# Reading a nanobody interface on a Fibrobacter integrase-like protein

This site posed a problem of mixed chemistry. Hydrophobic side chains and exposed backbone on a helical surface lay beside acidic loop residues, so a binder had to cover nonpolar patches without stranding charges away from water. The target was an integrase-like protein from Fibrobacter, possibly a single domain of it, and the binder was a nanobody (VHH).

Target sequence: MDVGPSAPPMMPMDAASPSENPPNATHRKYPYLLRGVKVTHVNQEWSTDITYIRLKHGFVYLTAIIDWYSRRILAWRLSNSLSSDFCVDVLLEAVGKYGWPEVFNTDQGSQYTSEKFTKCFEDEGCTAKLSMDGKGRSLDNVYIERFWRTLKYEDIYLKGYMDMKECFKGIKSFIDRYNDRRRHSSLENHTPSEVYFNHVVLKVAA

Starting nanobody: DVQLQASGGGSVQAGGSLRLSCVASQNISDFYQMGWYRQVPGSQRERVALILQYGISYAGSVEGRFTISRDNAKNSIYLQMNNLKPEDSAVYYCRALTRNFYWGQGTQVTVSS

Computed backbone of the complex, before any changes:
Amino acid sequence: MDVGPSAPPMMPMDAASPSENPPNATHRKYPYLLRGVKVTHVNQEWSTDITYIRLKHGFVYLTAIIDWYSRRILAWRLSNSLSSDFCVDVLLEAVGKYGWPEVFNTDQGSQYTSEKFTKCFEDEGCTAKLSMDGKGRSLDNVYIERFWRTLKYEDIYLKGYMDMKECFKGIKSFIDRYNDRRRHSSLENHTPSEVYFNHVVLKVAA
Amino acid sequence: DVQLQASGGGSVQAGGSLRLSCVASQNISDFYQMGWYRQVPGSQRERVALILQYGISYAGSVEGRFTISRDNAKNSIYLQMNNLKPEDSAVYYCRALTRNFYWGQGTQVTVSS
Repeated sequence: MDVGPSAPPMMPMDAASPSENPPNATHRKYPYLLRGVKVTHVNQEWSTDITYIRLKHGFVYLTAIIDWYSRRILAWRLSNSLSSDFCVDVLLEAVGKYGWPEVFNTDQGSQYTSEKFTKCFEDEGCTAKLSMDGKGRSLDNVYIERFWRTLKYEDIYLKGYMDMKECFKGIKSFIDRYNDRRRHSSLENHTPSEVYFNHVVLKVAA
Repeated sequence: DVQLQASGGGSVQAGGSLRLSCVASQNISDFYQMGWYRQVPGSQRERVALILQYGISYAGSVEGRFTISRDNAKNSIYLQMNNLKPEDSAVYYCRALTRNFYWGQGTQVTVSS
């Protein structure tokens, strides 16, 4: 399904691709902590990513944080700019609502390797470990990449939002319904919110 | 910039009570989180109690004895500390989480046997 009459720019339509920016020499590098780890409970692992959304009159960036076990979108934000502030704000909102996860996983994009972002995990109130994907393929982003695909194919591409304000309202409605009313076979026909808040124990690890 | 002013510390004998207060320089209704941490010399700060949007979290060592509360009209949070033990002696810090994280100055609590 195509977006409007104008061709999208040469930029990737799906901004869930691995980051190609080299690490900043002053940014800290963090190990990857999720190799061989099974996801068995809520707040065990969270990940974040940024995607690009084409609007009829421009485009915006969308970032979100997902809890792997429940598939629940914990926090999200739209922005006209790609910055560390954007990523920090959504992280701190999620932490303020839900507390820290055991592990927080990102790719090595410059927004996540920045000192402003990584210092959130050095704050004396942080109990989470920061984990960063290695160069190349990362299977750990599959949770949020599947969400991007669902959002884009079921909402963004069908609605053709005019501007950021309309897009925000649409995405809010979609995410609220996705969290609270969408049942998943992989969650034994529970919603993400049911698994997250009721601590539903799934027989097959998510 | 958010400033946090903690008060209410002091000395008390074991079994006693104290109430800590923390006043923020801004409206706390928009804060993502507020709470209390404590630190003994040579150790890291440890969580005591947090008010989250979706619940209240206590350290196991204080649960049932301490109660955190919030008064949005006064831009304040409180920590009611009952049945105090010598192990509760520490500097207590107020913490707020907004689009940034902020710490108060700390207030000393000393519990004698």

Residues are numbered sequentially along each chain, not by an antibody scheme. All structures and changes in binding came from computation, and none from experiment.

In the starting model, the nanobody's CDR1 and CDR2 loops lay along the target from Leu92 to Gly99. CDR3 reached target Asp89, Leu92 and Asp123, while framework residues met the loop at Glu124 and Gly125. Each mutant was made from, and compared with, the best design so far, called the template.

## 1. p.Tyr54Gln

The CDR2 mutation p.Tyr54Gln was predicted to impair binding. Tyr54 had rested against target Lys97, Tyr98 and Phe197, with a backbone-to-backbone hydrogen bond to Lys97. Glutamine still reached the aromatic residues but lost both kinds of contact with Lys97. A flexible amide offers less nonpolar surface than a ring and may have steadied this loop less well. The starting design remained the template.

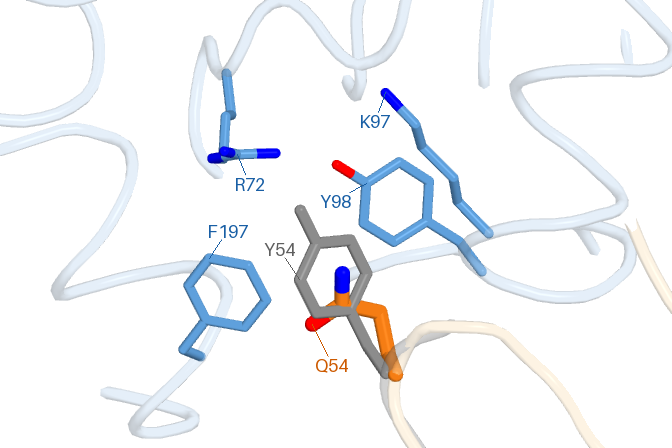
Position 54 in p.Tyr54Gln near target Lys97, Tyr98 and Phe197, with the old side chain gray, the new one orange and target residues blue. The close-ups each come from a single predicted structure, whose polar contacts are dashed; the text follows the consensus of the predictions, so the two can differ.

## 2. p.Tyr54His

With p.Tyr54His, the modelled interaction got weaker, and the mutation was dropped. Histidine kept tyrosine's packing against target Lys97, Tyr98 and Phe197, but the backbone hydrogen bond disappeared, as did the packing of binder Arg99 on target Asp89. A ring alone was evidently not enough to reproduce the original arrangement.

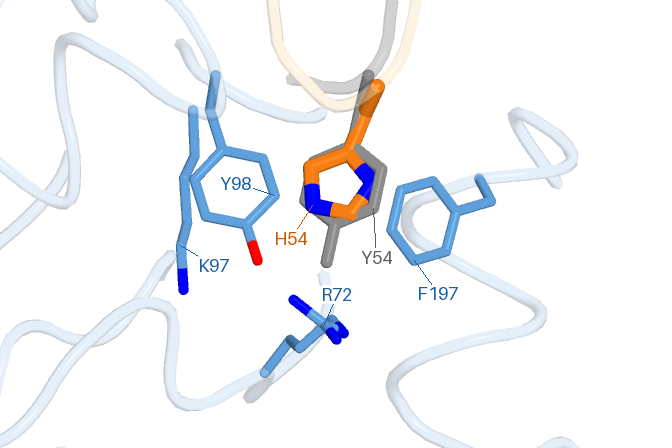
The p.Tyr54His mutation beside target Lys97, Tyr98 and Phe197.

## 3. p.Arg99Tyr

In CDR3, p.Arg99Tyr greatly underperformed in silico and was discarded. Arg99 had packed against target Asp89 and formed a salt bridge with it, despite the nearby positive charge of target Arg77. The mutant could not be placed reliably on the target, so its contacts were unknown. Tyrosine is neutral, and losing the charge pair plausibly cost more than was gained by relieving the repulsion.

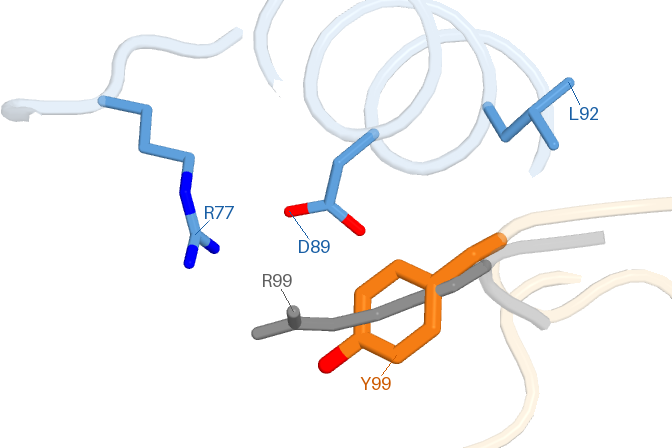
The p.Arg99Tyr mutant laid onto the template's pose, with target Arg77, Asp89 and Leu92.

## 4. p.Leu52His

The CDR2 mutant p.Leu52His was far inferior by the score, leaving the template unchanged. Leu52 had lain against target Gly99, and no dependable complex emerged with histidine. Glycine lets a neighbor approach the backbone closely, and a rigid ring may have fitted that space worse than a branched aliphatic chain.

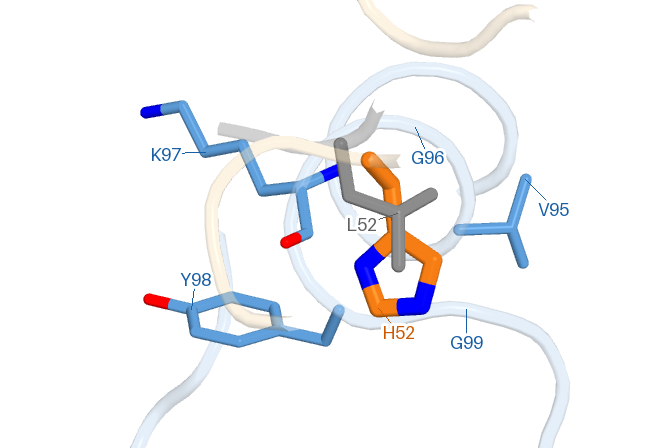
The p.Leu52His mutation beside the target stretch from Val95 to Gly99.

## 5. p.Tyr32Phe/p.Tyr54Asn/p.Leu97Val

Spanning all three CDRs, p.Tyr32Phe/p.Tyr54Asn/p.Leu97Val was predicted to improve binding and became the template. In CDR1, Phe32 kept tyrosine's packing on target Leu92, Glu93 and Gly96, suggesting that the hydroxyl was dispensable. In CDR3, the shorter Val97 stayed on target Leu92 and exchanged Val95 for Gly96. Asn54 merely grazed target Lys97 and Phe197, without the backbone hydrogen bond.

Elsewhere, binder Leu52 left target Gly99 and lay against Lys97, while Arg99 lost its packing on Asp89 but kept the salt bridge. Smaller side chains may have let the loops settle differently, although the contacts did not clearly explain the gain and no single mutation could be credited. The result also showed that the losses at position 54 in mutants 1 and 2 need not be decisive in another context.

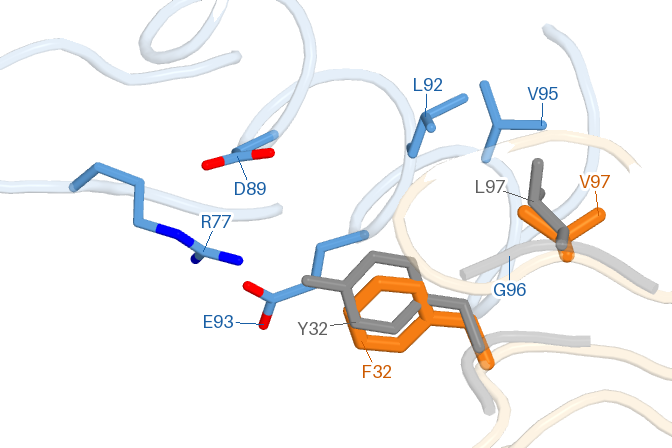
The p.Tyr32Phe and p.Leu97Val mutations with target Leu92, Glu93, Val95, Gly96 and neighboring residues.

## 6. p.Arg99Ser/p.Asn100Asp/p.Phe101Leu

Changing consecutive CDR3 residues, p.Arg99Ser/p.Asn100Asp/p.Phe101Leu made the modelled interaction much weaker and was not kept. In the template, Arg99 paired with target Asp89, Asn100 only brushed Leu92, and Phe101 nestled among target Leu92, Trp100, Cys120 and Asp123. The mutant's placement was uncertain. It removed a positive charge, added a negative one near an acidic surface and gave up an aromatic ring, and any of these could have contributed.

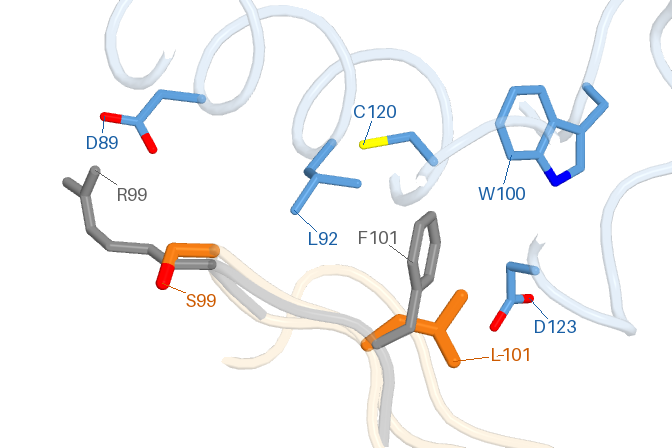
The p.Phe101Leu and p.Arg99Ser mutations, laid onto the template's pose, near target Asp89, Leu92, Trp100, Cys120 and Asp123.

## 7. p.Asn54Ile/p.Arg95Thr/p.Thr98Ser

The combination p.Asn54Ile/p.Arg95Thr/p.Thr98Ser was predicted to impair binding severely, so the template stood. Asn54 in CDR2 and Thr98 in CDR3 had made only marginal contacts, whereas Arg95 in CDR3 had formed a salt bridge with target Asp123. Threonine is too short and lacks the charge to replace it. That loss was the likeliest cause, but it was not tested alone, and the mutant gave no trustworthy structure to inspect.

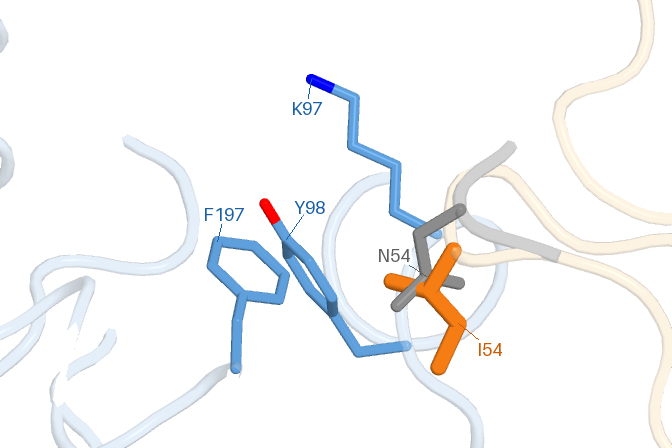
The p.Asn54Ile mutation, laid onto the template's pose, beside target Lys97, Tyr98 and Phe197.

## 8. p.Gln33Arg

By the score, the CDR1 mutant p.Gln33Arg was far inferior, and it was set aside. Gln33 had hydrogen-bonded to the backbone of target Val95 and packed on Gly96. With arginine, the binding orientation was unresolved. Arginine can also donate hydrogen bonds, but it is longer and charged, and probably could not meet the backbone at the same distance and angle.

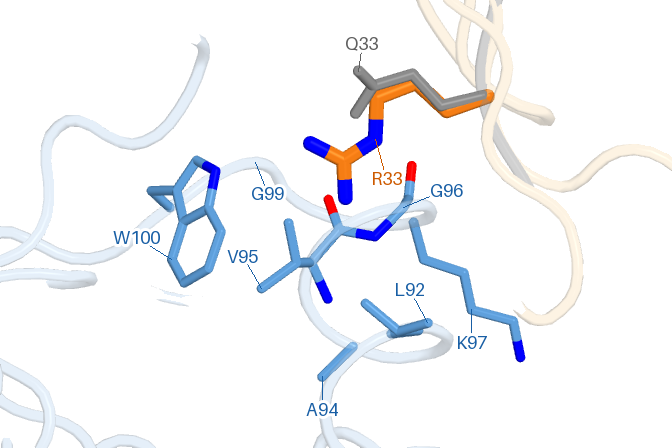
The p.Gln33Arg mutant laid onto the template's pose, with target Val95, Gly96 and surrounding residues.

## 9. p.Phe32Val

The modelled interaction became much weaker with p.Phe32Val, which was not retained. Phe32 had covered target Leu92, Glu93 and Gly96, but valine reached only Gly96. Binder Gln33, Val97 and Phe101 also lost packing, on target Gly96, Leu92 and Trp100 respectively.

New contacts did not compensate, although binder Gln53 and Asn54 gained hydrogen bonds to the target backbone and Arg95 now touched Gly125. The ring's broad coverage of the helix seemed to matter more, perhaps because it also supported neighboring contacts.

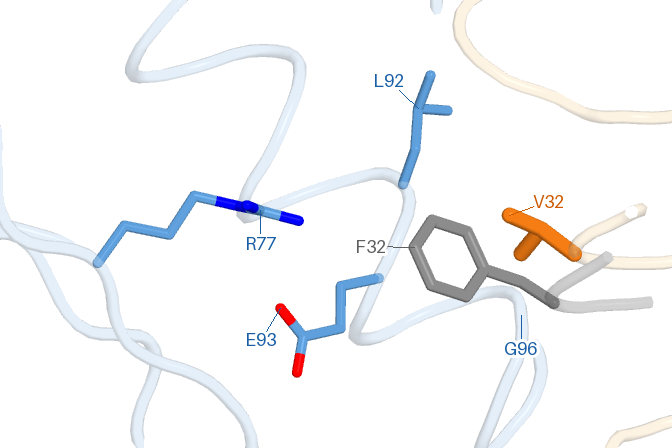
The p.Phe32Val mutation facing target Arg77, Leu92, Glu93 and Gly96.

## 10. p.Gln33Gly/p.Gln53Arg/p.Asn100Ser

With one change in each CDR, p.Gln33Gly/p.Gln53Arg/p.Asn100Ser underperformed badly in silico and was dropped. No credible arrangement was found for the complex. Glycine removed the Gln33 side chain that had bonded to the backbone of target Val95. Gln53 had packed on target Lys97, where an arginine could meet repulsion, while Asn100 had hardly touched the target. The first two changes were plausible causes, but their effects could not be separated.

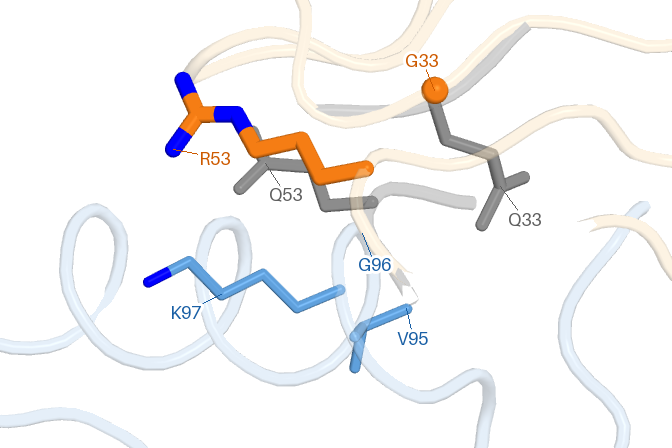
The p.Gln53Arg and p.Gln33Gly mutations, laid onto the template's pose, near target Val95, Gly96 and Lys97.

## 11. p.Val97Asp

In CDR3, p.Val97Asp was predicted to impair binding greatly, and valine was kept. Binder Val97 had sat on target Leu92 and Gly96, whereas the mutant had no well-defined position. Aspartate is similar in size, but burying a carboxylate against a nonpolar patch strips away its water without supplying a partner, which probably explained the result.

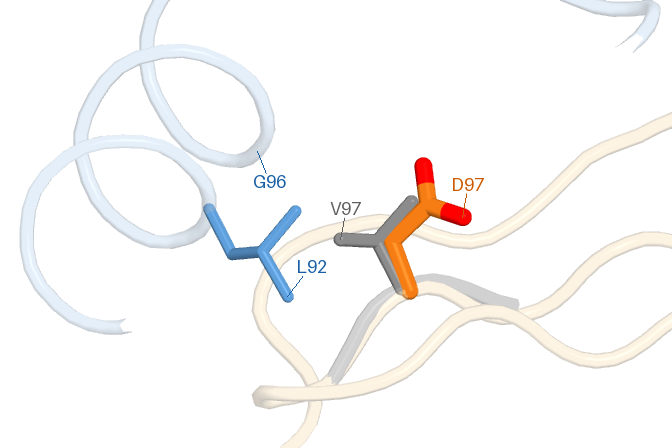
The p.Val97Asp mutant laid onto the template's pose, beside target Leu92 and Gly96.

## 12. p.Leu52Phe

The mutant p.Leu52Phe was far inferior by the score and went no further. Leu52 had packed on target Lys97 in this template, and phenylalanine yielded no convincing complex. Since a nonpolar ring fared poorly here, as the polar ring of histidine had, shape or bulk was a likelier explanation than polarity alone.

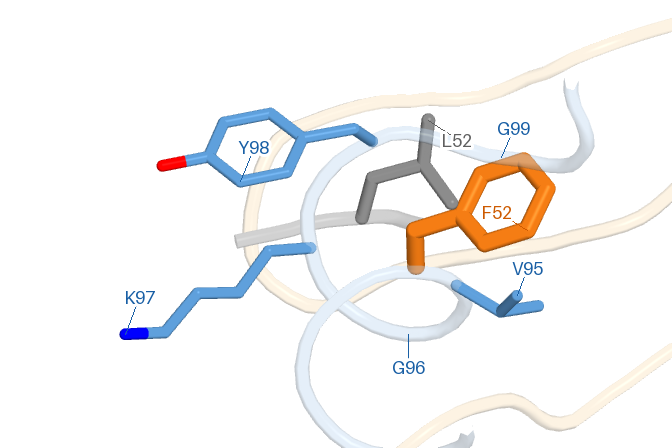
The p.Leu52Phe mutation alongside target residues Val95 to Gly99.

## 13. p.Phe32Trp/p.Val97Thr/p.Asn100Lys

For p.Phe32Trp/p.Val97Thr/p.Asn100Lys, the modelled interaction got much weaker, and the template was unchanged. Trp32 preserved the packing on target Leu92, Glu93 and Gly96, and Lys100, like asparagine, only skimmed Leu92. The clearest difference was at binder position 97, where threonine lost Gly96 and scarcely reached Leu92. Exchanging a methyl for a hydroxyl may have spoiled the nonpolar fit, consistent with mutant 11, although the larger ring or added charge could also have contributed.

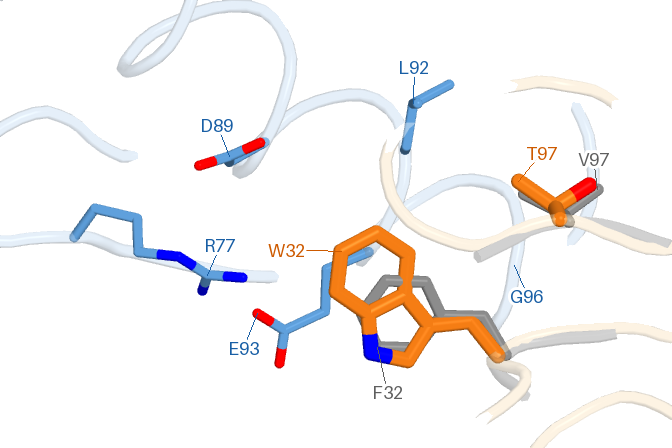
The p.Phe32Trp and p.Val97Thr mutations with target Leu92, Glu93, Gly96 and nearby residues.

## 14. p.Gln53Arg/p.Arg99Leu/p.Phe101Tyr

In silico, p.Gln53Arg/p.Arg99Leu/p.Phe101Tyr underperformed by a wide margin and was discarded. Its contacts could not be established. Leu99 could not form the salt bridge to target Asp89, Arg53 put a positive charge where glutamine had touched target Lys97, and Tyr101 added a hydroxyl to a ring that had packed among target Leu92, Trp100, Cys120 and Asp123. Each was a possible liability.

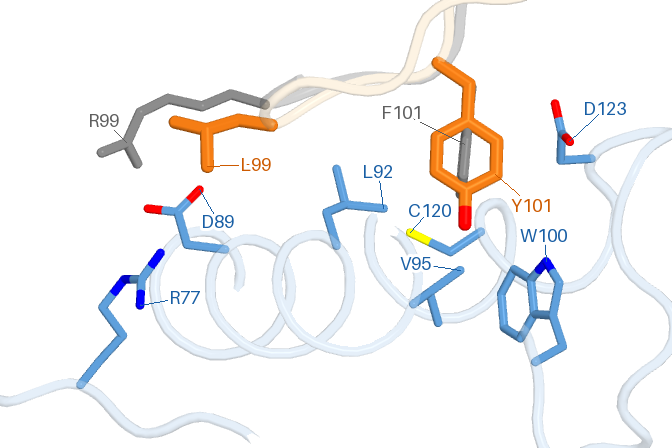
The p.Phe101Tyr and p.Arg99Leu mutations, laid onto the template's pose, with target Asp89, Leu92, Trp100, Cys120 and their neighbors.

## 15. p.Arg99Ile

On its own, p.Arg99Ile was predicted to impair binding sharply, so arginine stayed. The mutant again lacked a reliable fit to the target. Every replacement of Arg99, whether aromatic, small or aliphatic, had appeared in a much poorer mutant. Their shared inability to pair with target Asp89 was the simplest explanation, though a role in shaping CDR3 was also possible.

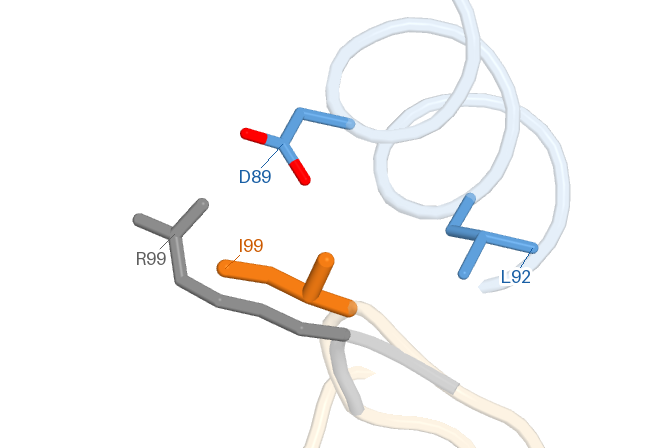
The p.Arg99Ile mutant laid onto the template's pose, near target Asp89 and Leu92.

## 16. p.Thr98Leu

The CDR3 mutant p.Thr98Leu outperformed the template in silico and replaced it. Both threonine and leucine made only glancing contact with target Leu92, so direct contacts did not explain the gain. Leucine lacks threonine's branching next to the backbone and may have suited the loop's conformation better.

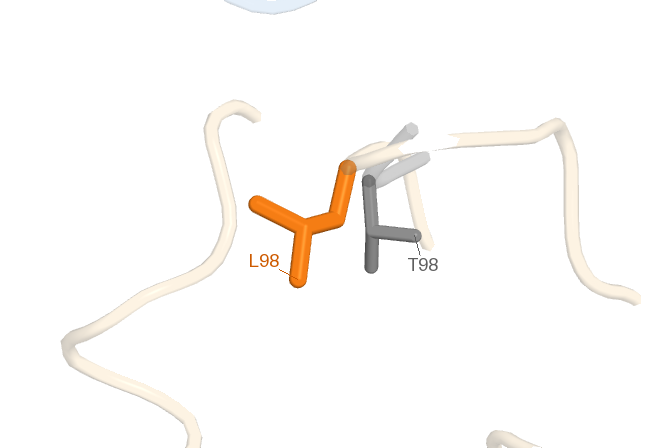
Position 98 in p.Thr98Leu, with no target residue close enough to be drawn.

## What the predictions favored

Mutant 16 was the best design overall, carrying p.Tyr32Phe/p.Tyr54Asn/p.Leu97Val/p.Thr98Leu. It was far superior to the starting nanobody by the score, and its interface was predicted with confidence.

Final nanobody: DVQLQASGGGSVQAGGSLRLSCVASQNISDFFQMGWYRQVPGSQRERVALILQNGISYAGSVEGRFTISRDNAKNSIYLQMNNLKPEDSAVYYCRAVLRNFYWGQGTQVTVSS

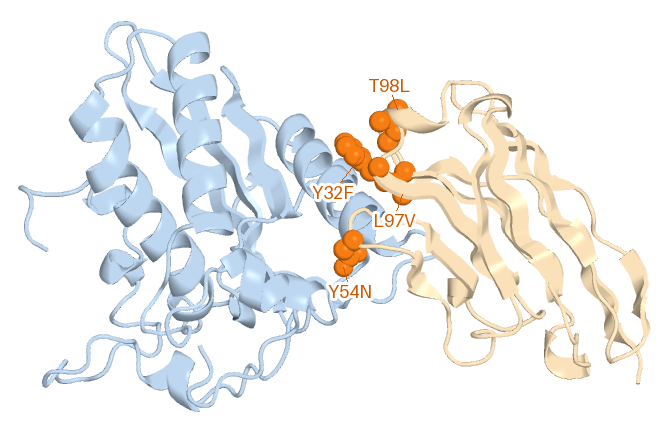
The final complex, with the target pale blue, the binder pale orange and side chains that differ from the start as orange spheres.

The predictions favored nonpolar cover around target Leu92 and Gly96, supplied by a phenyl ring at binder position 32 and a compact hydrophobic residue at 97. Phe101 extended this cover to target Trp100 and Cys120, although it was never changed alone. Neutral Gln33 hydrogen-bonded to the backbone of target Val95 and Gly96. In CDR2, Leu52 and Gln53 lay against target Lys97 and Tyr98, with Gln53 making a backbone hydrogen bond to Lys97, and Asn54 packed on Phe197. Leucine was preferred to threonine at binder position 98, for unclear reasons.

The target's acidic residues appeared to call for arginines. Binder Arg95 paired with Asp123, beside the untested framework contacts of Tyr37, Arg45 and Trp103 with the Asp123 to Gly125 loop. Arg99 was favored over every replacement tried, although its salt bridge to Asp89 was not among the final model's contacts, leaving its exact role uncertain.

The changes to avoid, according to these predictions, were rings at binder position 52, a small side chain at 32, arginine at 33, a negative charge at 97 and loss of Arg99. Arginine at 53, threonine at 97 and loss of Arg95 were also suspect, but were seen only in combination with other mutations.